Binding a Mixed Helix and Strand Surface on a Glutaredoxin

A surface that mixes hydrophobic side chains with arginines and exposed backbone poses a chemical problem: a binder must cover the nonpolar groups without stranding the polar ones away from water. The site considered here, on a glutaredoxin family protein from Synechococcaceae, is of this kind, and the binder is a 121-residue nanobody. All structures and binding effects are computational predictions, not measurements.

Target sequence: MALTLVLFSRTGCCLCQQLEQRLRRLELPWPLEVRRIDADPALRLRYDLEVPVLAAADPGSGGWRDLPRPSPRLQGEALGRWLERAMATAAQARLGPPSSD

Starting nanobody: QVQLQESGGGVVGPGGSLRLACAFSGRTSNIVLIAWFRQTPGEERDFVAAILMNRPRTSYGDFVEGRFTITRDNAKNTVNLQMNFLKPEDTADYYCAALTRDEGGFYEWYWGQGTQVTVSS

Co-folded model of the target and the binder:
């Protein structure tokens, strides 16, 4: 199981930059991919009022699930542990799309 | 699961018009938005237009320059792309795509098979 941690972001978003910096200070066990919605206008329609958004993406299927927002006060090791729990929860919910949903 | 079928492609002269349709079926209540993309051989897909299913919001790629209009027809379960003032540069395979979100919050793209638009003198 090889999920990617995704940060949906946009140009000029200070909160997005702050969260990205907090994440890059960690030794994360997943790849971190920053997806700028500026370059993807379809996703901009979905996320333009909500960035920054963390998500767990499955590179195999190309799909993803949004994660909860971490408290702005979480940082360092506490943020890392929070992320591990959020990603683990997303991985279990992702045991494949429900087949006849 | 959502199924998409494009139609309306063809051959027109420069300055001509075409109207593409994207018919969608299946779990259509899961659709968050419908988008059109285009692709020419050897290039990556370009975004053309998108429309949200739950609000009257649209977006267009910069190259559209006001020439195309995306609309939806809820009675027919279609999203249409009216293309006016076509140029040879608009020649491409046009793909309809749906971004869906299931009950568990999982986002996924579904793609149609594409319809060819050729603009030639």
């Amino acid at each position: 199981m090889a999920l990617t941690l995704v940060l949906f972001s946009r140009t000029g978003c200070c909160l997005c930059q702050q969260l990205e910096q907090r994440l890059r200070r960690l030794e994360l066990p997943w790849p971190l991919e920053v997806r700028r919605i500026d370059a993807d206008p379809a996703l901009r329609l979905r996320y333009d009022l909500e960035v920054p958004v963390l998500a767990a993406a499955d590179p195999g299927s190309g799909g993803w699930r949004d994660l909860p927002r971490p408290s702005p006060r979480l940082q360092g090791e506490a943020l890392g542990r929070w992320l591990e729990r959020a990603m683990a929860t997303a991985a279990q919910a992702r045991l494949g799309p429900p087949s006849s949903d | 699961q959502v199924q998409l079928q494009e139609s309306g492609g063809g051959v027109v002269g420069p300055g001509g018009s075409l109207r593409l349709a994207c018919a969608f079926s299946g779990r259509t209540s899961n659709i968050v938005l419908i988008a059109w993309f285009r692709q020419t051989p050897g290039e990556e897909r370009d975004f053309v237009a998108a429309i949200l299913m739950n609000r009257p919001r649209t977006s267009y790629g910069d190259f559209v320059e006001g020439r195309f209009t995306i609309t939806r027809d809820n009675a027919k379960n279609t999203v249409n792309l009216q293309m006016n003032f076509l140029k040879p540069e608009d020649t491409a395979d046009y793909y309809c795509a749906a971004l869906t979100r299931d009950e568990g919050g999982f986002y996924e793209w579904y793609w149609g098979q594409g319809t060819q638009v050729t603009v030639s003198s």

Numbering is sequential along each chain, not by an antibody scheme. Initially, the binder's framework and CDR2 rest on the target helix bearing Pro41, Ala42 and Leu45, while CDR3 lies along the target strand bearing Trp64 and Arg65. Each candidate carries binder mutations and is compared with the template, the best design so far.

The first candidate, F106G, removes a CDR3 ring that packs against the target's Gly63, Trp64, Arg65 and Arg94. Under F106G, predicted affinity goes down, and the template stays. Glycine only grazes the strand, and a new salt bridge from binder Asp102 to target Arg65 apparently cannot replace the lost packing.

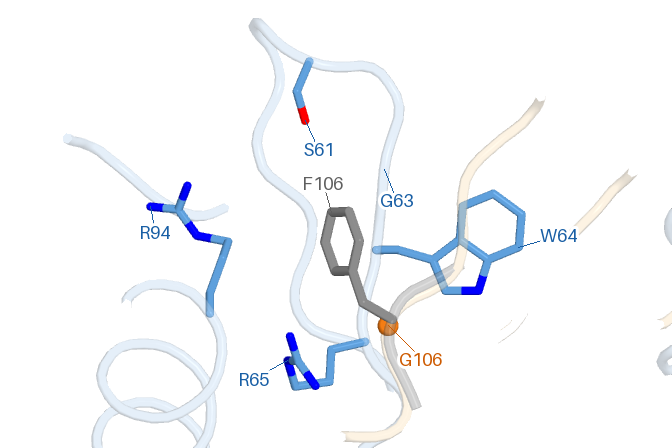
F106G near target Gly63, Trp64, Arg65 and Arg94, with the old side chain gray, the new one orange and target residues blue. Dashes in these pictures mark polar contacts in a single prediction; the text counts only contacts that most of the models share.

R55A shortens a CDR2 arginine that has no stable partner on the target. It seems to leave predicted affinity intact and is not adopted. Alanine makes no lasting contact either, suggesting that this position lies outside the interface.

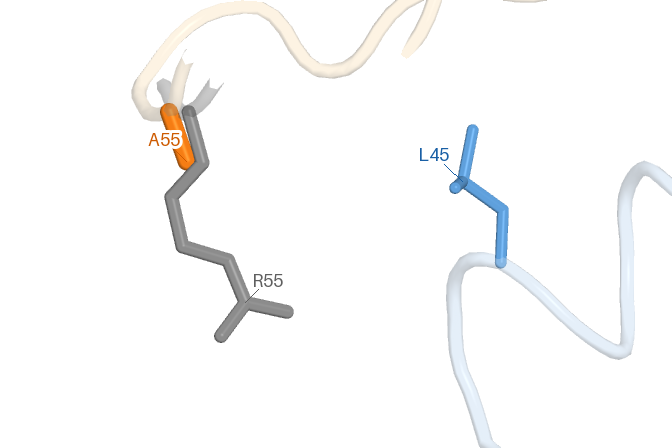
R55A, shown with target Leu45.

F106Y adds a hydroxyl to the ring lying against the target's strand and Arg94. This binder should bind about as avidly as the template, which remains in place. Tyrosine hydrogen-bonds to target Ser61 and the Gly63 backbone but gives up packing on Arg65 and Arg94, and the changes may cancel.

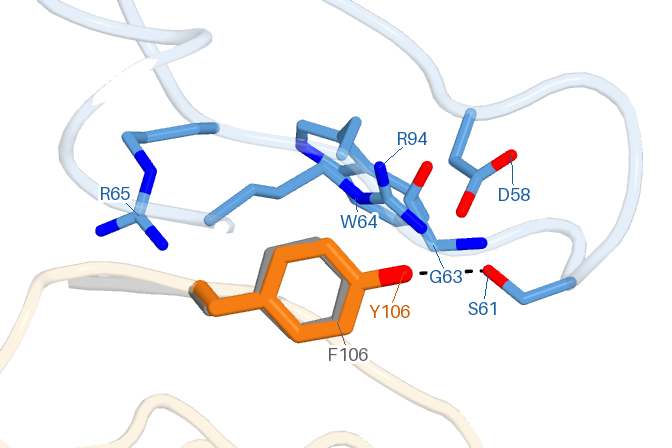
F106Y beside target Ser61, Gly63, Trp64, Arg65 and Arg94.

F106W enlarges the same ring. Probably, it leaves the binder binding more tightly in the model, and it becomes the template. The indole keeps the old contacts, reaches target Ala56, Ala57, Asp58, Ala90 and Ala93, and hydrogen-bonds to the Ala90 backbone. Binder Glu108 also gains a salt bridge with target Arg94. Fuller occupation of the space between strand and helix is the likely benefit.

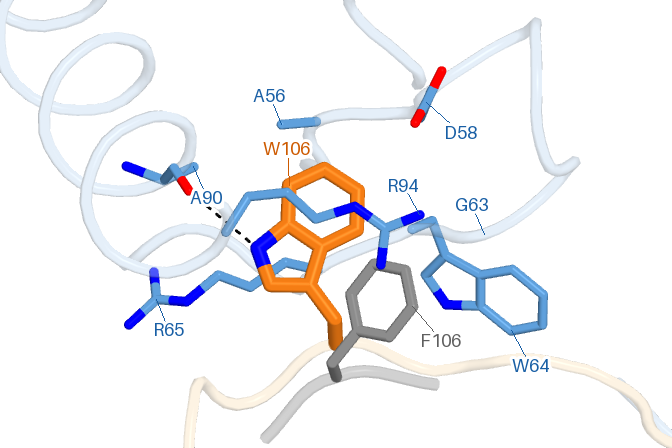
F106W among target Ala56, Asp58, Trp64, Arg65, Ala90 and Arg94.

Y107D replaces a CDR3 tyrosine that hydrogen-bonds to target Arg46 and meets Trp64 through both packing and a backbone hydrogen bond. Following Y107D, the target is predicted to be bound about as well as before, so tyrosine stays. Aspartate forms a salt bridge with Arg46 and preserves the Trp64 contacts, while binder Val32 now packs on Arg46. The aromatic ring appears dispensable.

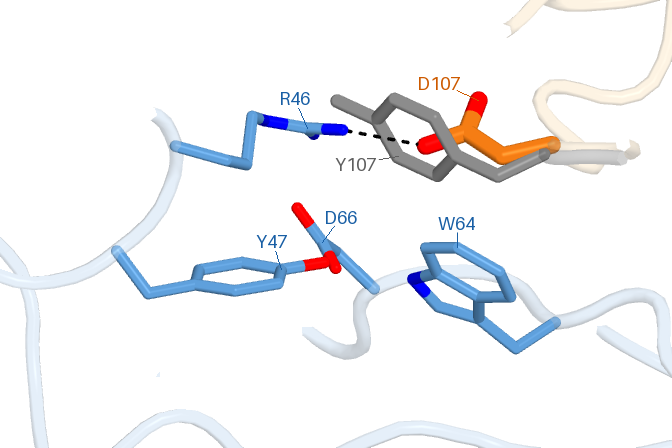
Y107D with target Arg46, Tyr47, Trp64 and Asp66.

L33R/R57E/G104F/Y107L alters two residues at the target helix, Leu33 in CDR1 lightly touching Ala42 and Leu45, and Arg57 in CDR2 packing on Leu45. It also alters Gly104, whose backbone bonds to target Arg65, and Tyr107, the partner of Arg46 and Trp64. Under these mutations, computed affinity falls steeply, and the set is dropped. No reliable binding geometry emerges, so the cause cannot be located.

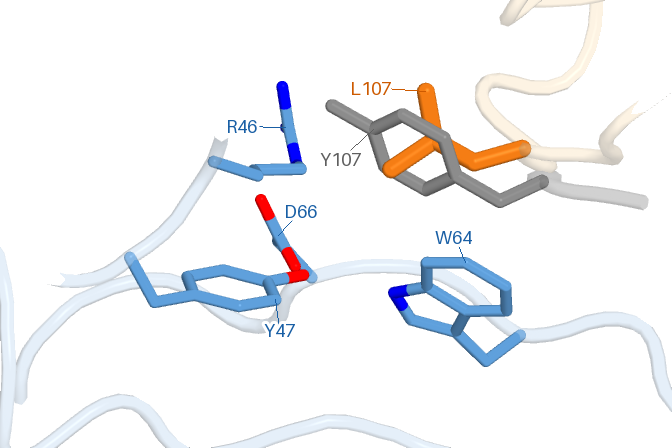
Y107L near target Arg46, Tyr47, Trp64 and Asp66.

E108Q neutralizes the CDR3 glutamate paired with target Arg94. It seems to leave modelled affinity unchanged, and the template stands. Glutamine hydrogen-bonds to the target's Ser61 backbone instead, and binder Trp106 loses touch with Ala93. The salt bridge may be worth little, as is common for exposed ion pairs.

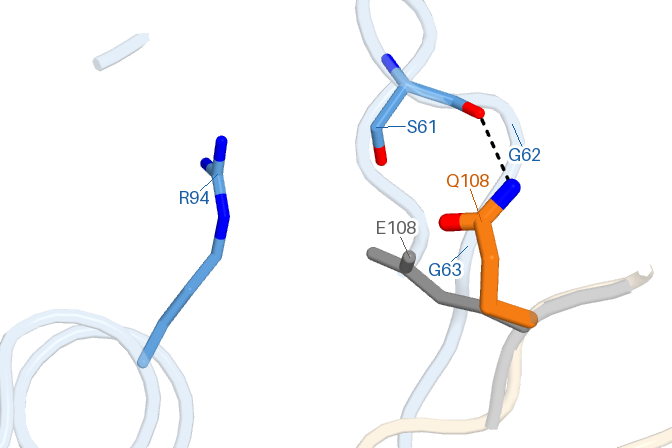
E108Q near target Ser61, Gly63 and Arg94.

L99S/G104A/G105L/Y107R changes four CDR3 residues: Leu99, which packs on target Trp64; Gly104, bonded to Arg65; Gly105, which skims Trp64 through Asp66; and Tyr107, at Arg46 and Trp64. This binder is expected to bind far less avidly than the template and is discarded. Its placement on the target is uncertain. Lost glycine flexibility, or an arginine brought near target Arg46, could contribute, but neither is tested alone.

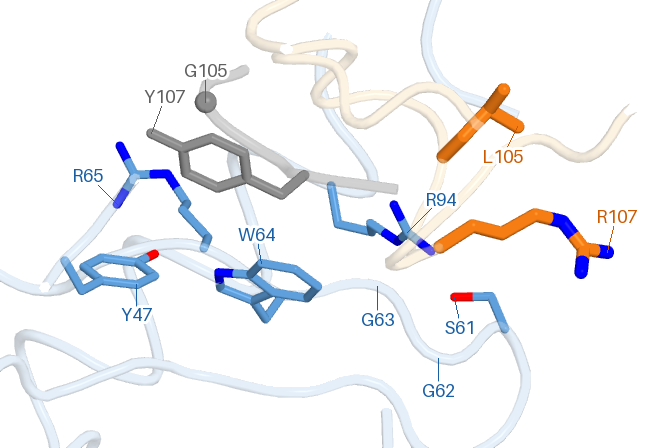
Y107R and G105L, laid onto the earlier design's pose, with target Tyr47, Trp64, Arg65 and Arg94.

L33M/L52R/G105V/Y107F combines changes at the lightly engaged Leu33 and Gly105 with changes at Leu52, a CDR2 residue packed on target Leu45, and Tyr107, bonded to Arg46. Probably, it leaves the binder binding much less tightly, and the template is kept. Again no dependable complex is predicted. Placing charge against Leu45 and deleting the tyrosine hydroxyl are both plausible costs.

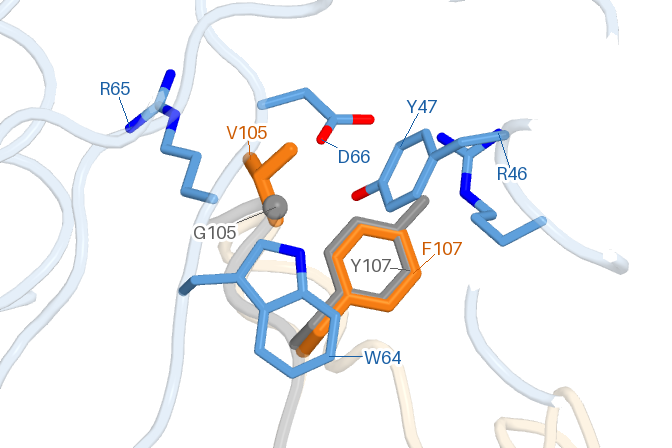
Y107F and G105V near target Arg46, Trp64, Arg65 and Asp66.

Y107Q puts a flexible amide in place of the tyrosine contacting target Arg46 and Trp64. Following Y107Q, the target is expected to be bound better, and this candidate becomes the template. Glutamine keeps those interactions and adds a hydrogen bond to target Asp66, while binder Trp106 reaches target Leu3. An amide both donates and accepts hydrogen bonds, which probably suits a position between opposite charges.

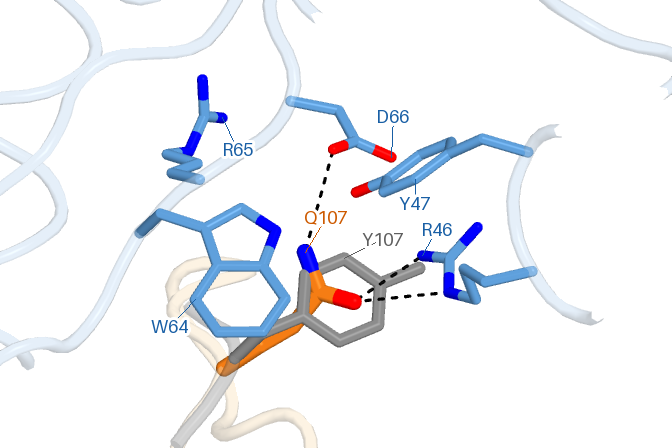
Y107Q with target Arg46, Trp64 and Asp66.

I51L rearranges a CDR2 side chain that only brushes target Leu45. Under I51L, predicted affinity holds steady, and isoleucine is retained. Leucine is equally peripheral, and new packing of binder Arg57 on target Leu49 and binder Glu108 on target Gly63 brings no evident benefit.

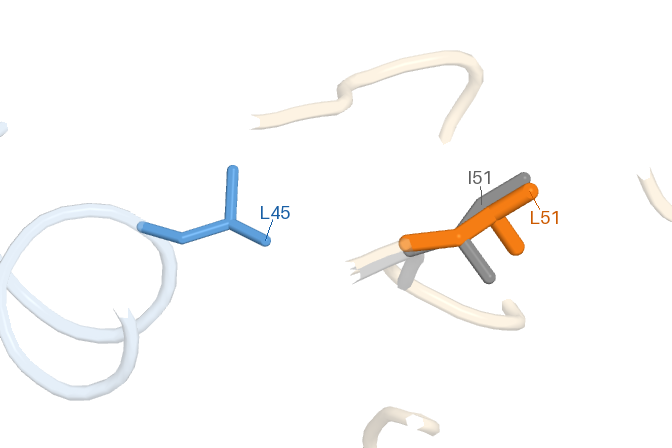
I51L, shown with target Leu45.

L33F/G104L/W106L/E108Q changes Leu33, marginally at target Ala42; Gly104, bonded to Arg65; the extensively packed Trp106; and Glu108, bonded to Ser61 and Arg94. It seems to diminish predicted affinity greatly and is set aside. Binder Phe33 gains contact with the helix and Leu104 keeps the backbone bond, but Leu106 reaches only target Gly63 through Arg65, and Gln108 loses both polar contacts. Reduced packing at 106 is a likely contributor, though not an isolated one.

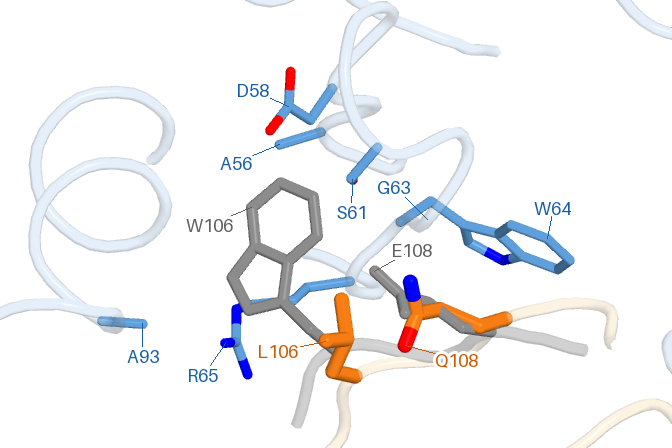
W106L and E108Q near target Ala56, Asp58, Ser61, Trp64 and Arg65.

A50L/S59T/D102Q/G104M alters Ala50 and Ser59 in CDR2, which respectively graze and pack on target Leu45, together with Asp102, faintly at Arg94, and Gly104, bonded to Arg65. This binder should bind far less avidly in the model, so the template is unchanged. Leu50 gains target Ala42, and Met104 gains Ala93 and Pro97, but Thr59 and Gln102 have no lasting partners. Binder Phe47 loses Ala42 and Gln107 loses Asp66, suggesting that the added bulk displaces established contacts.

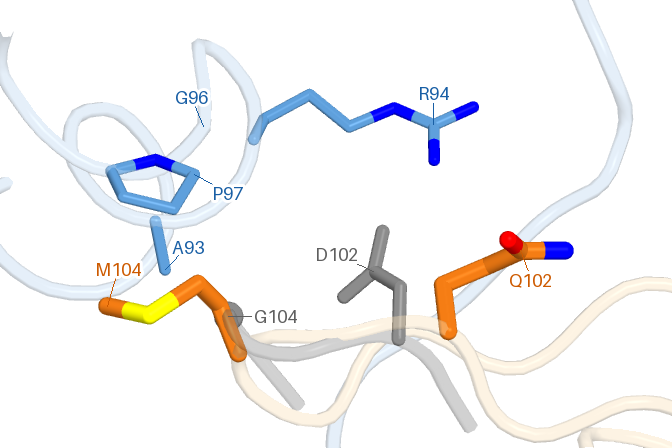
G104M and D102Q near target Ala93, Arg94 and Pro97.

S59L enlarges the serine resting on target Leu45. Probably, it leaves the binder with weaker predicted binding, and serine stays. Leucine touches more of the target, packing on Pro41, Arg44 and Leu45, so the contacts do not explain the decline.

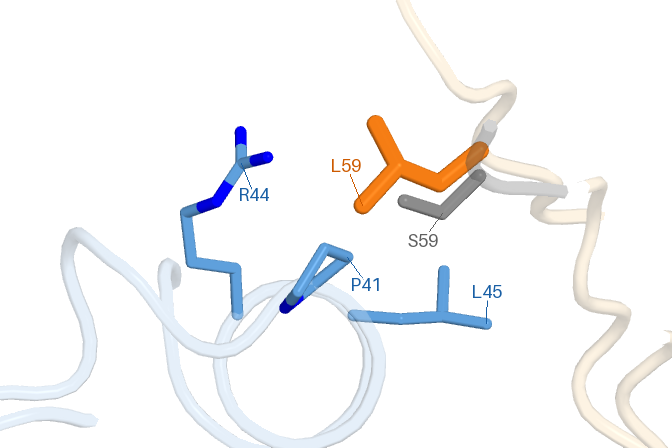
S59L against target Pro41, Arg44 and Leu45.

N30R/R55T/W106F/E108L changes two residues without stable target contacts, Asn30 in CDR1 and Arg55 in CDR2, along with Trp106, lodged between strand and helix, and Glu108, bonded to target Ser61 and Arg94. Following these mutations, the target is predicted to be bound better, and all four enter the template. Arg30 and Thr55 remain unengaged. The restored Phe106 packs on target Leu3, Asp58, Trp64, Arg65, Ala90 and Arg94, and Leu108 covers Ser61 and Gly63. Binder Gln107 adds hydrogen bonds to target Tyr47 and the Trp64 backbone, and binder Arg57 reaches Leu49. CDR3 may sit better as a whole, but no single mutation can be credited.

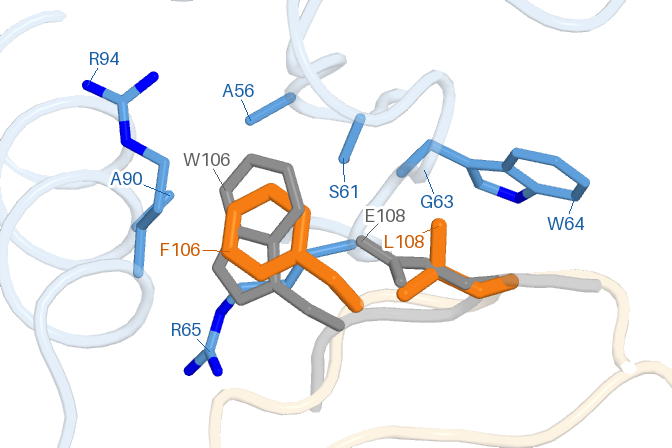
W106F and E108L among target Ser61, Gly63, Trp64, Arg65, Ala90 and Arg94.

Q107H replaces the glutamine that links target Arg46, Tyr47, Trp64 and Asp66. Under Q107H, computed affinity goes down, and glutamine is kept. Histidine retains Arg46 and the backbone pairing with Trp64, but its side chain no longer bonds to Tyr47, Asp66 or the Trp64 backbone. The rigid ring probably cannot reach as many partners as the amide.

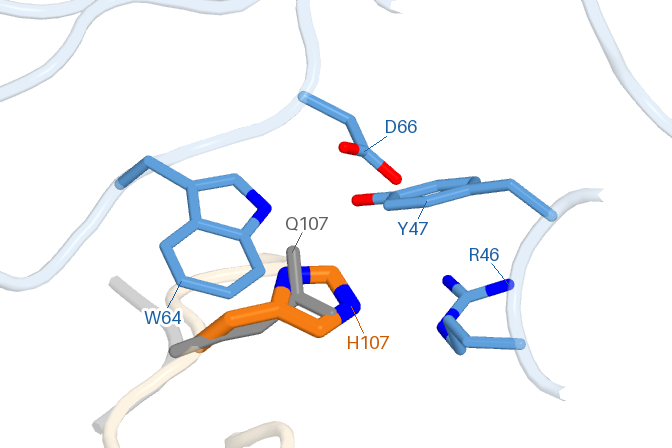
Q107H with target Arg46, Tyr47, Trp64 and Asp66.

L52W/G105D/F106Y/L108T changes Leu52, on target Leu45; Gly105, skimming Trp64 and Arg65; Phe106, between strand and helix; and Leu108, over Ser61 and Gly63. It seems to diminish predicted affinity sharply and is not adopted. The binder shifts position. Trp52 and Asp105 keep their predecessors' partners, but Tyr106 turns to target Ser61 and Gly63, leaving Leu3, Ala90 and Arg94, and Thr108 makes only glancing contact. The binder's Val32, Phe47 and Arg57 also lose packing on the helix, so the damage appears distributed.

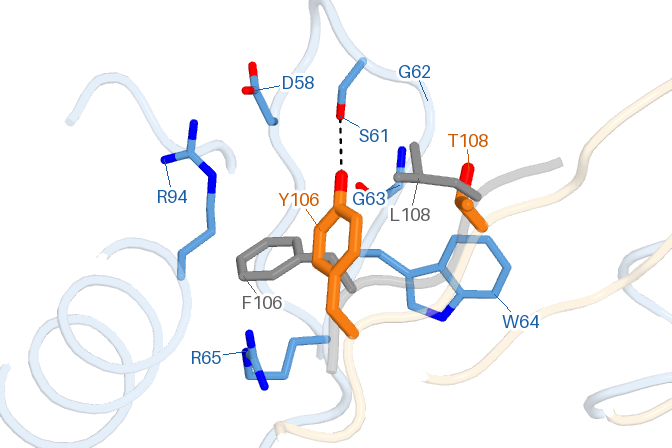
F106Y and L108T near target Ser61, Gly63, Trp64, Arg65 and Arg94.

The best design overall therefore carries N30R/R55T/Y107Q/E108L, with position 106 back at phenylalanine. It is predicted to bind far better than the starting nanobody, and its interface is modelled with confidence.

Final nanobody: QVQLQESGGGVVGPGGSLRLACAFSGRTSRIVLIAWFRQTPGEERDFVAAILMNTPRTSYGDFVEGRFTITRDNAKNTVNLQMNFLKPEDTADYYCAALTRDEGGFQLWYWGQGTQVTVSS

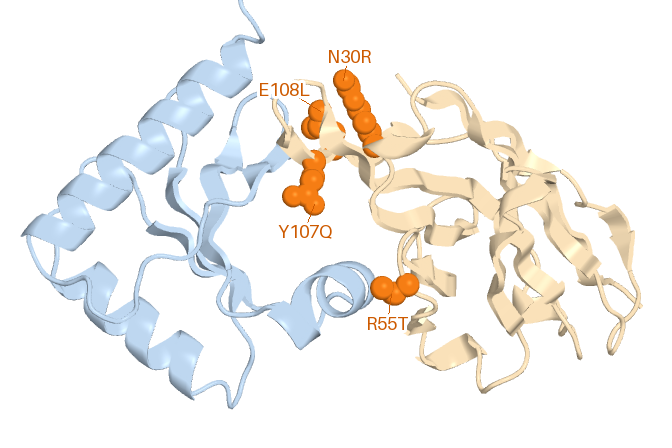
The final complex, with the target pale blue, the binder pale orange and side chains that differ from the start as orange spheres.

For this target, the predictions favor a CDR3 that forms backbone hydrogen bonds with the Trp64 and Arg65 strand. Binder position 106 needs an aromatic side chain directed toward target Ala90 and Arg94: tryptophan does best as a single mutation, while phenylalanine serves in the final combination. Position 107 is best filled by glutamine, whose amide links target Arg46, Tyr47 and Asp66. Position 108 needs no negative charge and accommodates leucine. Binder Leu99 covers target Trp64, and binder Phe47, Leu52, Arg57, Ser59 and Trp109 cover the helix around Ala42 and Leu45, with Val32 on Arg46.

The predictions disfavor removing the ring at 106, histidine in place of glutamine at 107, and leucine at 59. Every candidate that replaces binder Gly104 or Gly105 also fares much worse, although always alongside other mutations, so keeping these glycines is prudent rather than proven.